Target, a LysM domain-containing protein: MAKYSNTSPYFNTSENNISLDFLVPRTITAEPDDVTYTITRTYAYRPDLLAFDLYGTPRLWWVFAQRNPDVIEDPIYDFAPGRTIQLPKLSNLKNDLGI

Starting antibody Fv, numbered sequentially along each chain: VH: QVQLVQSGAEVKKPGASVKVSCKGSGYTFTKYNMHWVRQAPGQRLEWIGEIIPNFGFAKYNQKFKGRVTLTVDISASTAYMELSSLRSEDTAVYYCARVLDEYISLIWGQGTLVTVSS VL: DVVMTQSPLSLPVTPGEPASISCRSSQSLLAKDGKNFLNWYLQKPGQSPQLLIYGASNRASGVPDRFSGSGSGTDFTLKISRVEAEDVGVYYCMQGWDDPLTFGQGTKVEIK

This is the structural model for those sequences.
């Protein structure tokens, strides 16, 4: 039976031998050391590229939408030039994600 | 009140390096990106690069590829720009600048004159 | 790179008269949410640049209302309705849209 990766937004979803009960999106806590960043054309529609540059892995692409739900509803189409978001620090992400 | 205070003027010979400092005050230093821009006589303002202090991640204008390094000392609330292999055309006023808003408008330090002459 | 082109490059003015500076970008600076990534600075003699206008049309804090910005996309204008002696210096437009950040050539405003 396949399980979600510990870097997946659905890692906290409960599992059983038959089916998943309910998909549970992970929460990314706002922190005082989050960085205010305006998305430029370089990272337009590419949260995977920004995740790679900031965290060393593209697999954390989803954290920007979860940290910034009022700005980023669609993780890709709302990752647009001119959007100002809070960037979570990797150490805080590790705490939130248990990694 | 946001203030950016830079180190003093420098005179260097070709081939040397220079390291300009920029101390930020009046805001949470790790919260905002720091940019570096220079102004050579008779030339346009040129963007050198930016650094995100909390991540230590820097991006550079390709023009300066391999010659510039941006760093920060978080405990001192200070950003640094080091430019190596100096040439006479590197003579300029070097500015640090902090992003103010979502339009990427900038507030500037007082500038540091770097003169490269033999 | 986004090329920013200012005109005129030199603008002698008589005090009390209007002035107008054009800035054209090689790419649209208009985001899909309607924001324009065009900012104007004044560099007075011996000083660092100071923000005048952000987002094409918004005056920065403390900037007199004789300064106004307009335009969208690729064509932008800074107007000074009535030039005063303290307005002398070099005016720059800057785009914040794409890396590298780029500036116009500058427009030197001086009293004739």
């Amino acid at each position: 039976m396949a399980k979600y990766s510990n870097t997946s937004p659905y890692f906290n979803t409960s599992e059983n031998n038959i089916s998943l009960d309910f998909l549970v999106p992970r929460t990314i806590t706002a922190e005082p050391d989050d960085v205010t960043y305006t998305i430029t054309r370089t990272y337009a529609y590419r949260p995977d590229l920004l995740a790679f540059d900031l965290y060393g892995t593209p697999r954390l692409w989803w954290v920007f939408a979860q940290r910034n739900p009022d700005v980023i509803e669609d993780p890709i189409y709302d990752f647009a030039p001119g959007r100002t978001i809070q960037l979570p620090k990797l150490s805080n992400l590790k705490n939130d994600l248990g990694i | 009140q946001v203030q950016l205070v830079q180190s003093g003027a420098e005179v260097k010979k070709p081939g040397a390096s220079v390291k300009v400092s920029c101390k930020g005050s009046g805001y949470t230093f790790t919260k905002y990106n720091m940019h570096w821009v220079r102004q050579a006589p008779g030339q346009r303002l040129e963007w050198i690069g930016e650094i995100i202090p909390n991540f230590g991640f820097a991006k550079y204008n390709q023009k300066f590829k391999g010659r510039v390094t941006l760093t920060v000392d978080i405990s001192a609330s200070t950003a640094y720009m080091e430019l190596s292999s100096l040439r006479s055309e590197d003579t300029a006023v070097y500015y640090c600048a902090r992003v103010l808003d979502e339009y990427i408008s900038l507030i500037w330090g007082q500038g540091t004159l770097v003169t490269v002459s033999s | 790179d986004v090329v920013m082109t200012q005109s005129p490059l030199s603008l002698p003015v008589t005090p009390g008269e209007p002035a107008s500076i054009s800035c054209r970008s090689s790419q649209s600076l208009l985001a899909k949410d309607g924001k324009n990534f065009l900012n104007w600075y004044l560099q007075k003699p011996g000083q660092s640049p100071q923000l005048l206008i952000y987002g094409a049309s918004n005056r920065a804090s403390g900037v007199p209302d004789r300064f106004s910005g307009s335009g969208s996309g690729t064509d932008f204008t800074l107007k000074i309705s009535r030039v005063e002696a303290e307005d002398v210096g070099v005016y720059y437009c800057m785009q914040g849209w794409d890396d590298p950040l780029t500036f116009g050539q500058g427009t030197k405003v001086e009293i004739k």

All structures and changes in binding were predicted by computation, and none was confirmed by measurement.

## Mutant 1: VH D101N/I104N

Two CDR-H3 residues became asparagine. VH D101 had only grazed target T38, while VH I104 had packed against it. The bottom line was improved predicted binding, and both mutations were carried forward.

VH N101 made no steady contact and VH N104 lightly touched target T38 and T40, but VH E102 gained a backbone hydrogen bond to T38. The loop may have settled better against this strand, though neither mutation could be credited alone.

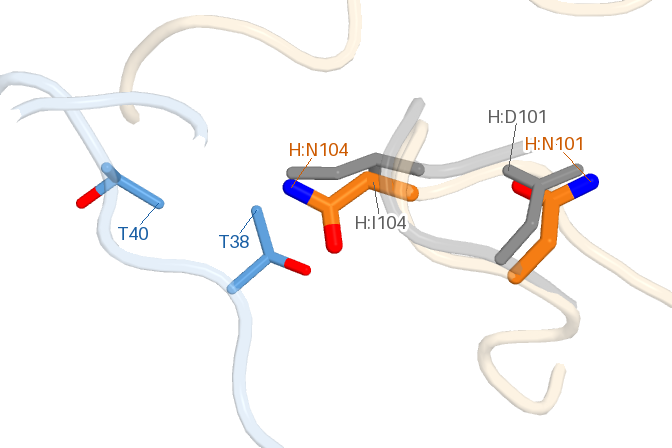
VH D101N/I104N near target T38 and T40, with old side chains in gray, new ones in orange and target residues in blue. The close-ups each come from a single predicted structure, whose polar contacts are dashed; some don't hold up in repeat predictions, and the text doesn't count them.

## Mutant 2: VH F55I

Isoleucine replaced VH F55 in CDR-H2, whose ring had lain against target V35, L54, Y55, L87 and K89. The prediction placed this mutant far below the parent sequence, which was kept.

No reliable pose emerged, so the new contacts were unknown. Isoleucine is hydrophobic, but its shorter, branched shape probably could not fill this largely nonpolar pocket as a flat ring did.

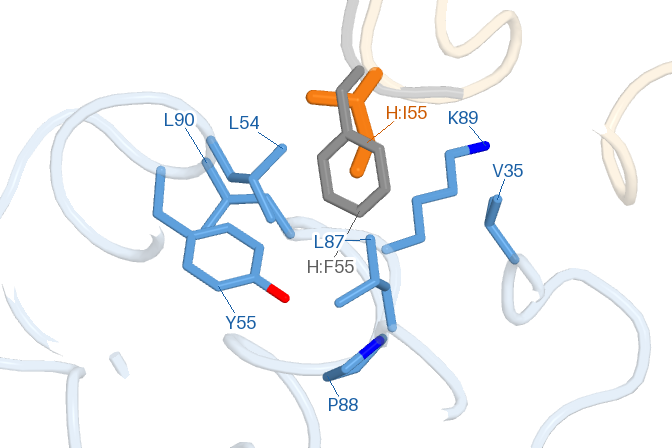
VH F55I with target V35, L54, Y55 and L87 to L90.

## Mutant 3: VH F55W/VL W97N

The ring at VH F55 was enlarged, and asparagine replaced VL W97 in CDR-L3. That tryptophan had rested on target R41 and P81 and shared a backbone hydrogen bond with R41. Together the mutations were predicted to make the Fv bind far worse, and both were dropped.

The complex could not be modelled with confidence. Crowding at VH 55 and lost packing at VL 97 were both plausible causes.

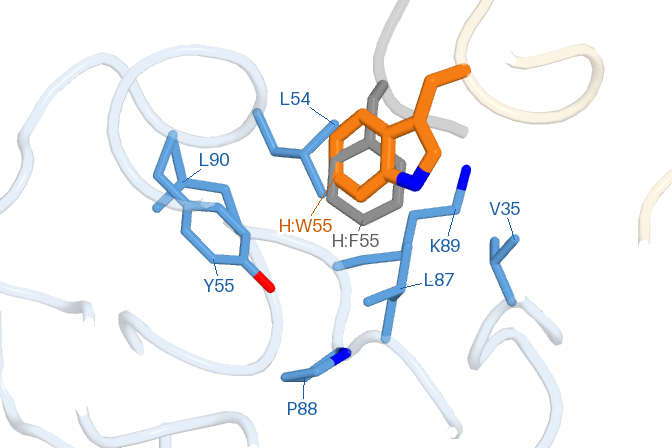
VH F55W with target V35, L54, Y55 and L87 to L90.

## Mutant 4: VH K59S/VL A31Y

Serine replaced VH K59, which had leaned on target Y43 from CDR-H2, and tyrosine replaced VL A31, which had brushed target P81 from CDR-L1. Predicted binding deteriorated sharply versus the parent sequence, and neither mutation was kept.

There was again no dependable pose. Serine may have been too short to reach target Y43, or tyrosine too bulky for the space beside P81.

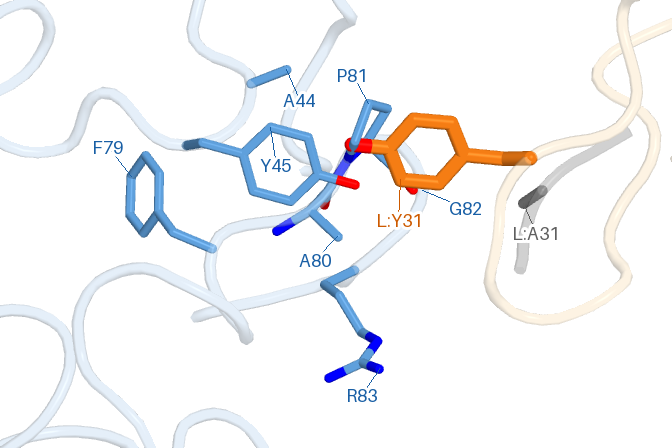
VL A31Y laid onto the parent's pose, near target A44, Y45 and F79 to R83.

## Mutant 5: VH F57K

Lysine replaced VH F57, a CDR-H2 ring that had covered target D53 and L54. The net result was poorer predicted binding, so the parent sequence stood.

VH K57 still met target D53 but lost L54, while VH N54 gained contact with target K89. A positive charge beside an aspartate can be favorable, but no salt bridge appeared, and the lost hydrophobic contact probably mattered more.

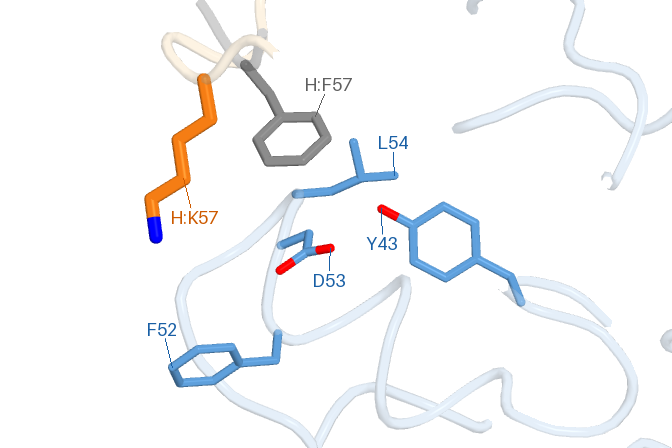
VH F57K with target Y43, F52, D53 and L54.

## Mutant 6: VH L100D

Aspartate replaced VH L100, a CDR-H3 residue with no lasting contact with the target. The calculation put this mutant above the parent sequence, and the mutation was adopted.

VH D100 made no lasting contact either, so the contacts did not explain the gain. An indirect effect on loop shape or charge was possible.

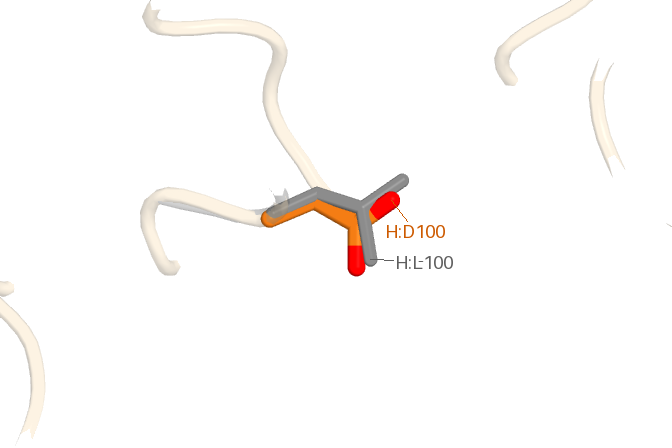
VH L100D, with no target residue close enough to be drawn.

## Mutant 7: VH N54V/VL F37H

VH N54 in CDR-H2 had hydrogen-bonded to the backbone of target D33 and lain against V35 and K89. VL F37 in CDR-L1 had contacted target T38 and G82. Changing them to valine and histidine made the modelled Fv bind far worse, and the pair was discarded.

VH V54 kept the packing without the hydrogen bond, and VL H37 kept only target G82. VH K31 also lost its packing against target D34, as did VH F55 against target P88. The smaller, more polar histidine or the branched valine could have been responsible.

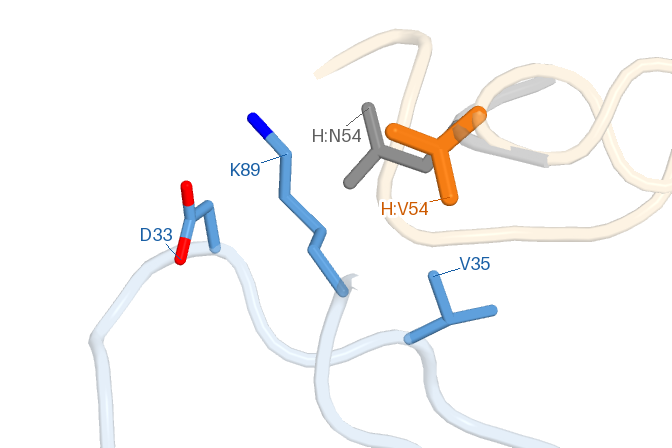
VH N54V with target D33, V35 and K89.

## Mutant 8: VH N54A

VH N54, with its hydrogen bond to target D33 and its contacts with V35 and K89, was this time cut back to alanine. Predicted binding improved over the parent sequence, and the mutation was retained.

VH A54 only skimmed target V35 and K89, and VH K31, I52 and F55 lost packing against target D34, V35 and P88, respectively. However, VH N101 now sat against target T36 and made two hydrogen bonds to T38, one through the backbone. A small residue may have let the Fv shift toward CDR-H3, and the bond to target D33 appeared dispensable.

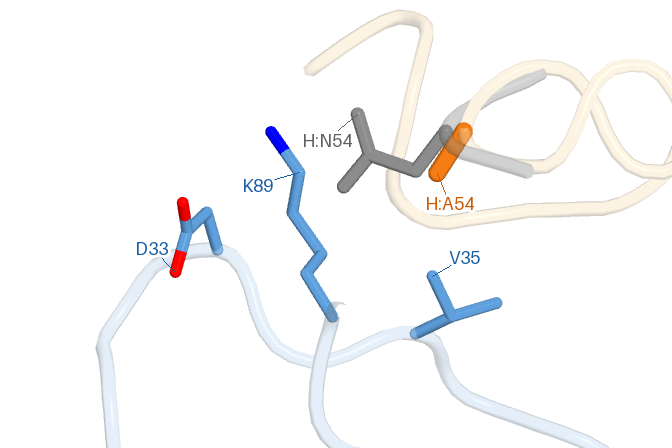
VH N54A with target D33, V35 and K89.

## Mutant 9: VH F55M

Methionine replaced VH F55 in the pocket formed by target V35, L54, Y55, L87 and K89. The upshot was poorer predicted binding, and phenylalanine stayed.

VH M55 reached only target L54 and L87, suggesting that a flexible chain only partly substituted for the ring. VH N101 lost its hold on target T36 and T38. Gained contacts, including hydrogen bonds from VH E102 to target T38 and VL D99 to target T42, apparently did not compensate.

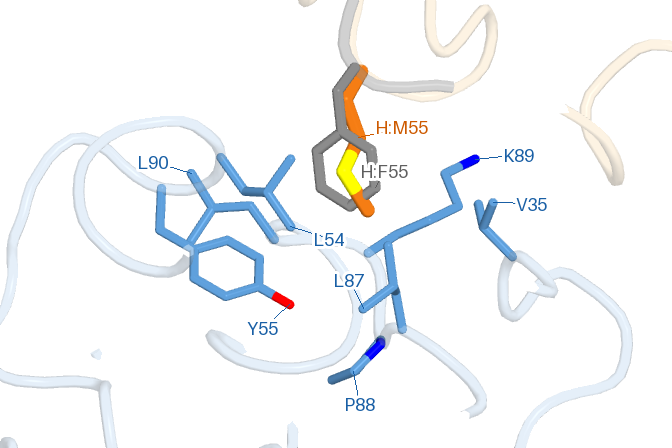
VH F55M with target V35, L54, Y55 and L87 to L90.

## Mutant 10: VL D98I

Isoleucine replaced VL D98 in CDR-L3, which had packed against target R41 and formed a salt bridge with it. The mutant's computed binding fell far below that of the parent sequence, and it was set aside.

VL I98 still lay against target R41 but could not pair with its charge, the likeliest cause. VH N101 also lost target T36 and T38, although VH K31 regained packing with target D34 and VH E102 bonded to T38.

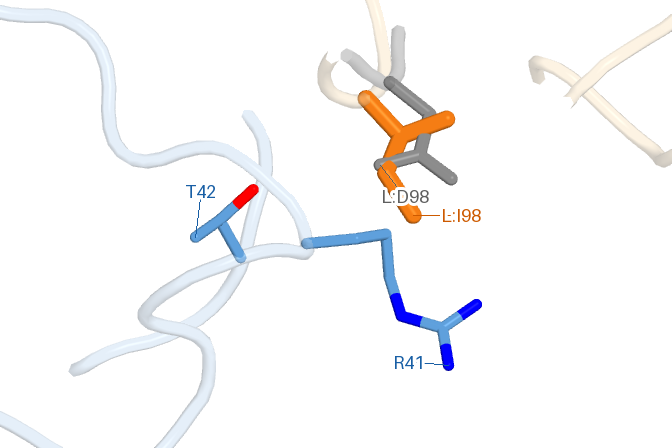
VL D98I with target R41 and T42.

## Mutant 11: VH F57L

Leucine replaced the VH F57 ring that had spanned target D53 and L54. This was predicted to make the Fv bind far worse, and the parent sequence was unchanged.

Like lysine, leucine kept target D53 and lost L54, and here VH N101 also let go of target T36 and T38. Hydrophobicity alone therefore seemed insufficient, and the position probably needed the ring's reach and broad face.

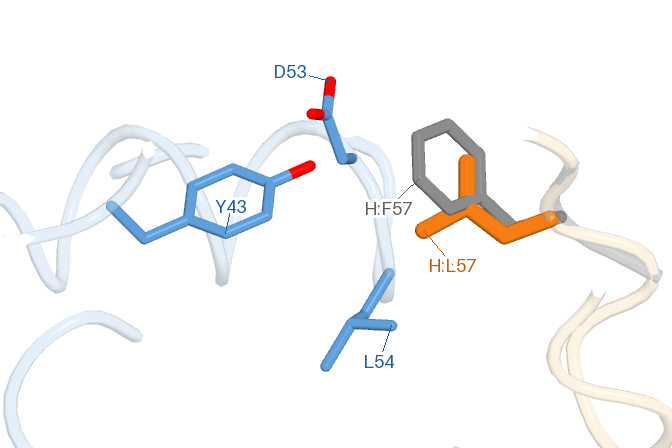
VH F57L with target Y43, D53 and L54.

## Mutant 12: VH N33Y

Tyrosine replaced VH N33 in CDR-H1, which had lightly touched target V35, T36 and Y37. Modelled binding worsened greatly relative to the parent sequence, and asparagine was kept.

VH Y33 settled against target Y37, but VH N101 lost its contacts with target T36 and T38. The added bulk may have propped CDR-H3 away from the strand.

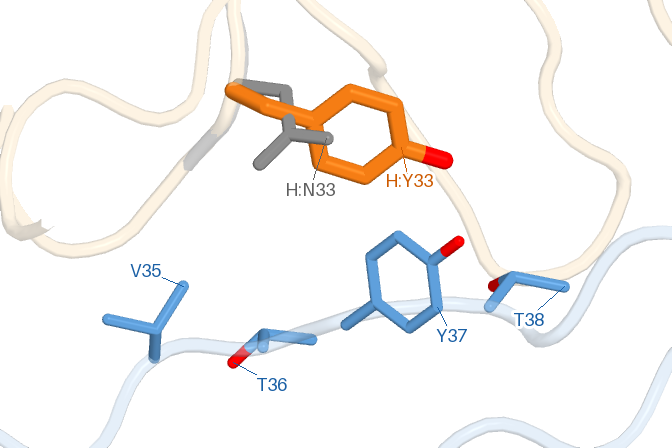
VH N33Y with target V35, T36, Y37 and T38.

## Mutant 13: VL D99E/L101Y

Two CDR-L3 side chains were enlarged. VL D99 had grazed target T40 and T42, and VL L101 had made no steady contact. The bottom line was better predicted binding, and both mutations joined the parent sequence.

VL E99 kept the same light contacts, and VL Y101 just reached target T40. VH N101 gained target T84, and VL F37 gained target P81. Meanwhile, target T38 lost its backbone bond with VH N101 and its packing with VH N104, and target R41 lost a hydrogen bond from VL Q27. This mixed exchange suggested a small repositioning but did not clearly explain the gain.

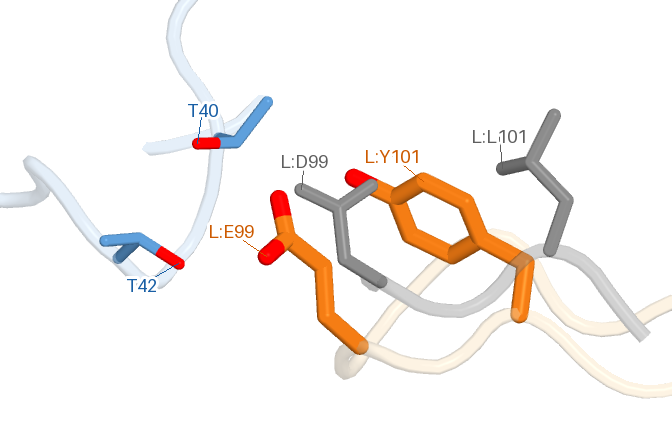
VL D99E/L101Y with target T40 and T42.

## Mutant 14: VH N101Q/VL W97Q

Glutamine replaced both VH N101, which had contacted target T36 and T84 and hydrogen-bonded to T38, and VL W97, which had rested on target R41 and P81. The prediction ranked the mutant far below the parent sequence, and it went no further.

VH Q101 had no stable contact, and VL Q97 only brushed target T40 and R41. VL F37 moved from target P81 to T38, while VL K32 and D98 gained packing with target Y77 and R41. Glutamine was perhaps too long at VH 101 and too slender at VL 97, but the effects could not be separated.

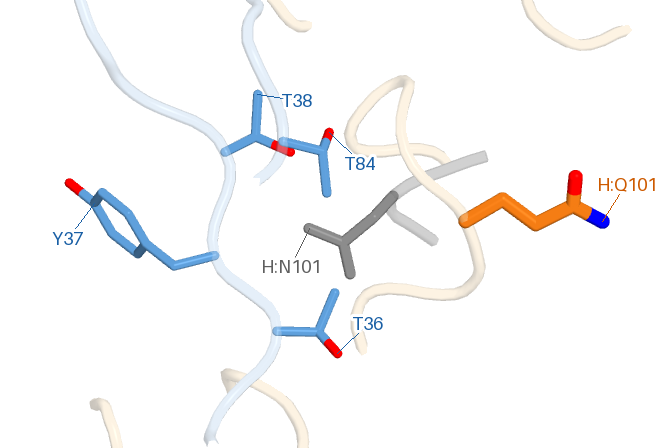
VH N101Q with target T36, Y37, T38 and T84.

## Mutant 15: VH F57K/VL W97F

Lysine again replaced VH F57, the partner of target D53 and L54, while phenylalanine replaced VL W97, the partner of target R41 and P81. The pair made the Fv bind worse in the model and was not adopted.

VH K57 barely reached target D53, and VL F97 kept target P81 but lost R41. VH N101 lost target T84, and VL F37 again traded target P81 for T38. Since VH F57K alone had been unfavorable in an earlier parent, any cost of the smaller ring remained uncertain.

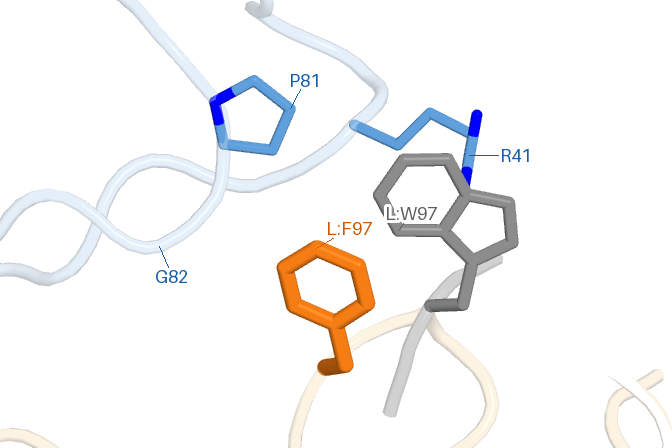
VL W97F with target R41, P81 and G82.

## Mutant 16: VH N101D/VL Y101L

Both positions returned to their starting residues. VH N101 had engaged target T36, T38 and T84, whereas VL Y101 had only grazed target T40. Predicted binding deteriorated steeply versus the parent sequence, and neither reversion was kept.

Neither restored residue held a steady contact, and VL F37 shifted from target P81 to T38. Aspartate lacks asparagine's side-chain hydrogen-bond donor and is costlier to bury, which may explain the drop, although losing the tyrosine could also have contributed.

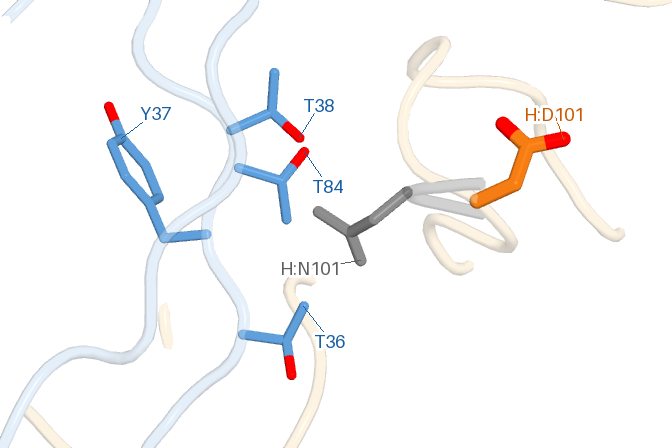
VH N101D with target T36, Y37, T38 and T84.

## The best design and what the target favors

Mutant 13 was the best design overall, carrying VH N54A/L100D/D101N/I104N and VL D99E/L101Y. It was predicted to bind far better than the starting Fv, with a confidently modelled interface.

Final sequence: VH: QVQLVQSGAEVKKPGASVKVSCKGSGYTFTKYNMHWVRQAPGQRLEWIGEIIPAFGFAKYNQKFKGRVTLTVDISASTAYMELSSLRSEDTAVYYCARVDNEYNSLIWGQGTLVTVSS VL: DVVMTQSPLSLPVTPGEPASISCRSSQSLLAKDGKNFLNWYLQKPGQSPQLLIYGASNRASGVPDRFSGSGSGTDFTLKISRVEAEDVGVYYCMQGWDEPYTFGQGTKVEIK

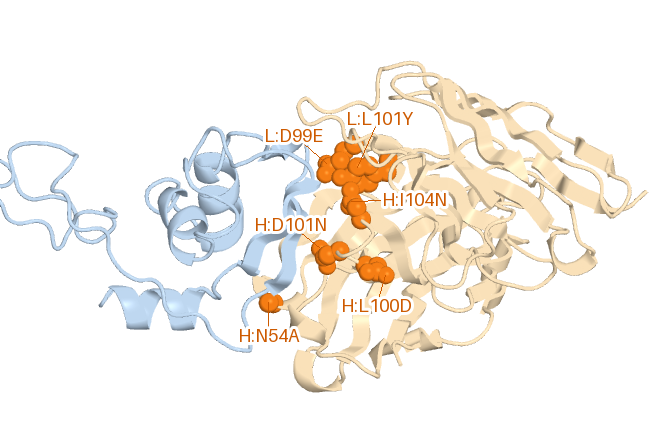
The final complex, with the target in pale blue, the binder in pale orange and side chains that differ from the start as orange spheres.

The predictions favored phenylalanine at both VH 55, in the pocket of target V35, L54, Y55, L87 and K89, and VH 57, over target D53 and L54. They also favored an acidic VL D98 paired with target R41. Aromatic VL W97 and F37 covered target R41, P81 and G82, though these two were only tested alongside other mutations.

Along the target's D34 to T38 stretch, the models favored hydrogen bonds from VH K31 and a compact, neutral VH N101, flanked by packing from VH Y32 and I52. VH N101 was never changed alone, and its contacts were sensitive to mutations elsewhere. Alanine at VH 54, aspartate at VH 100 and the VL E99/Y101 pair improved predicted binding with little or no direct contact.

The predictions argued against non-aromatic replacements at VH 55 or 57, even hydrophobic ones, against a bulky residue at VH 33, and against removing the charge at VL 98.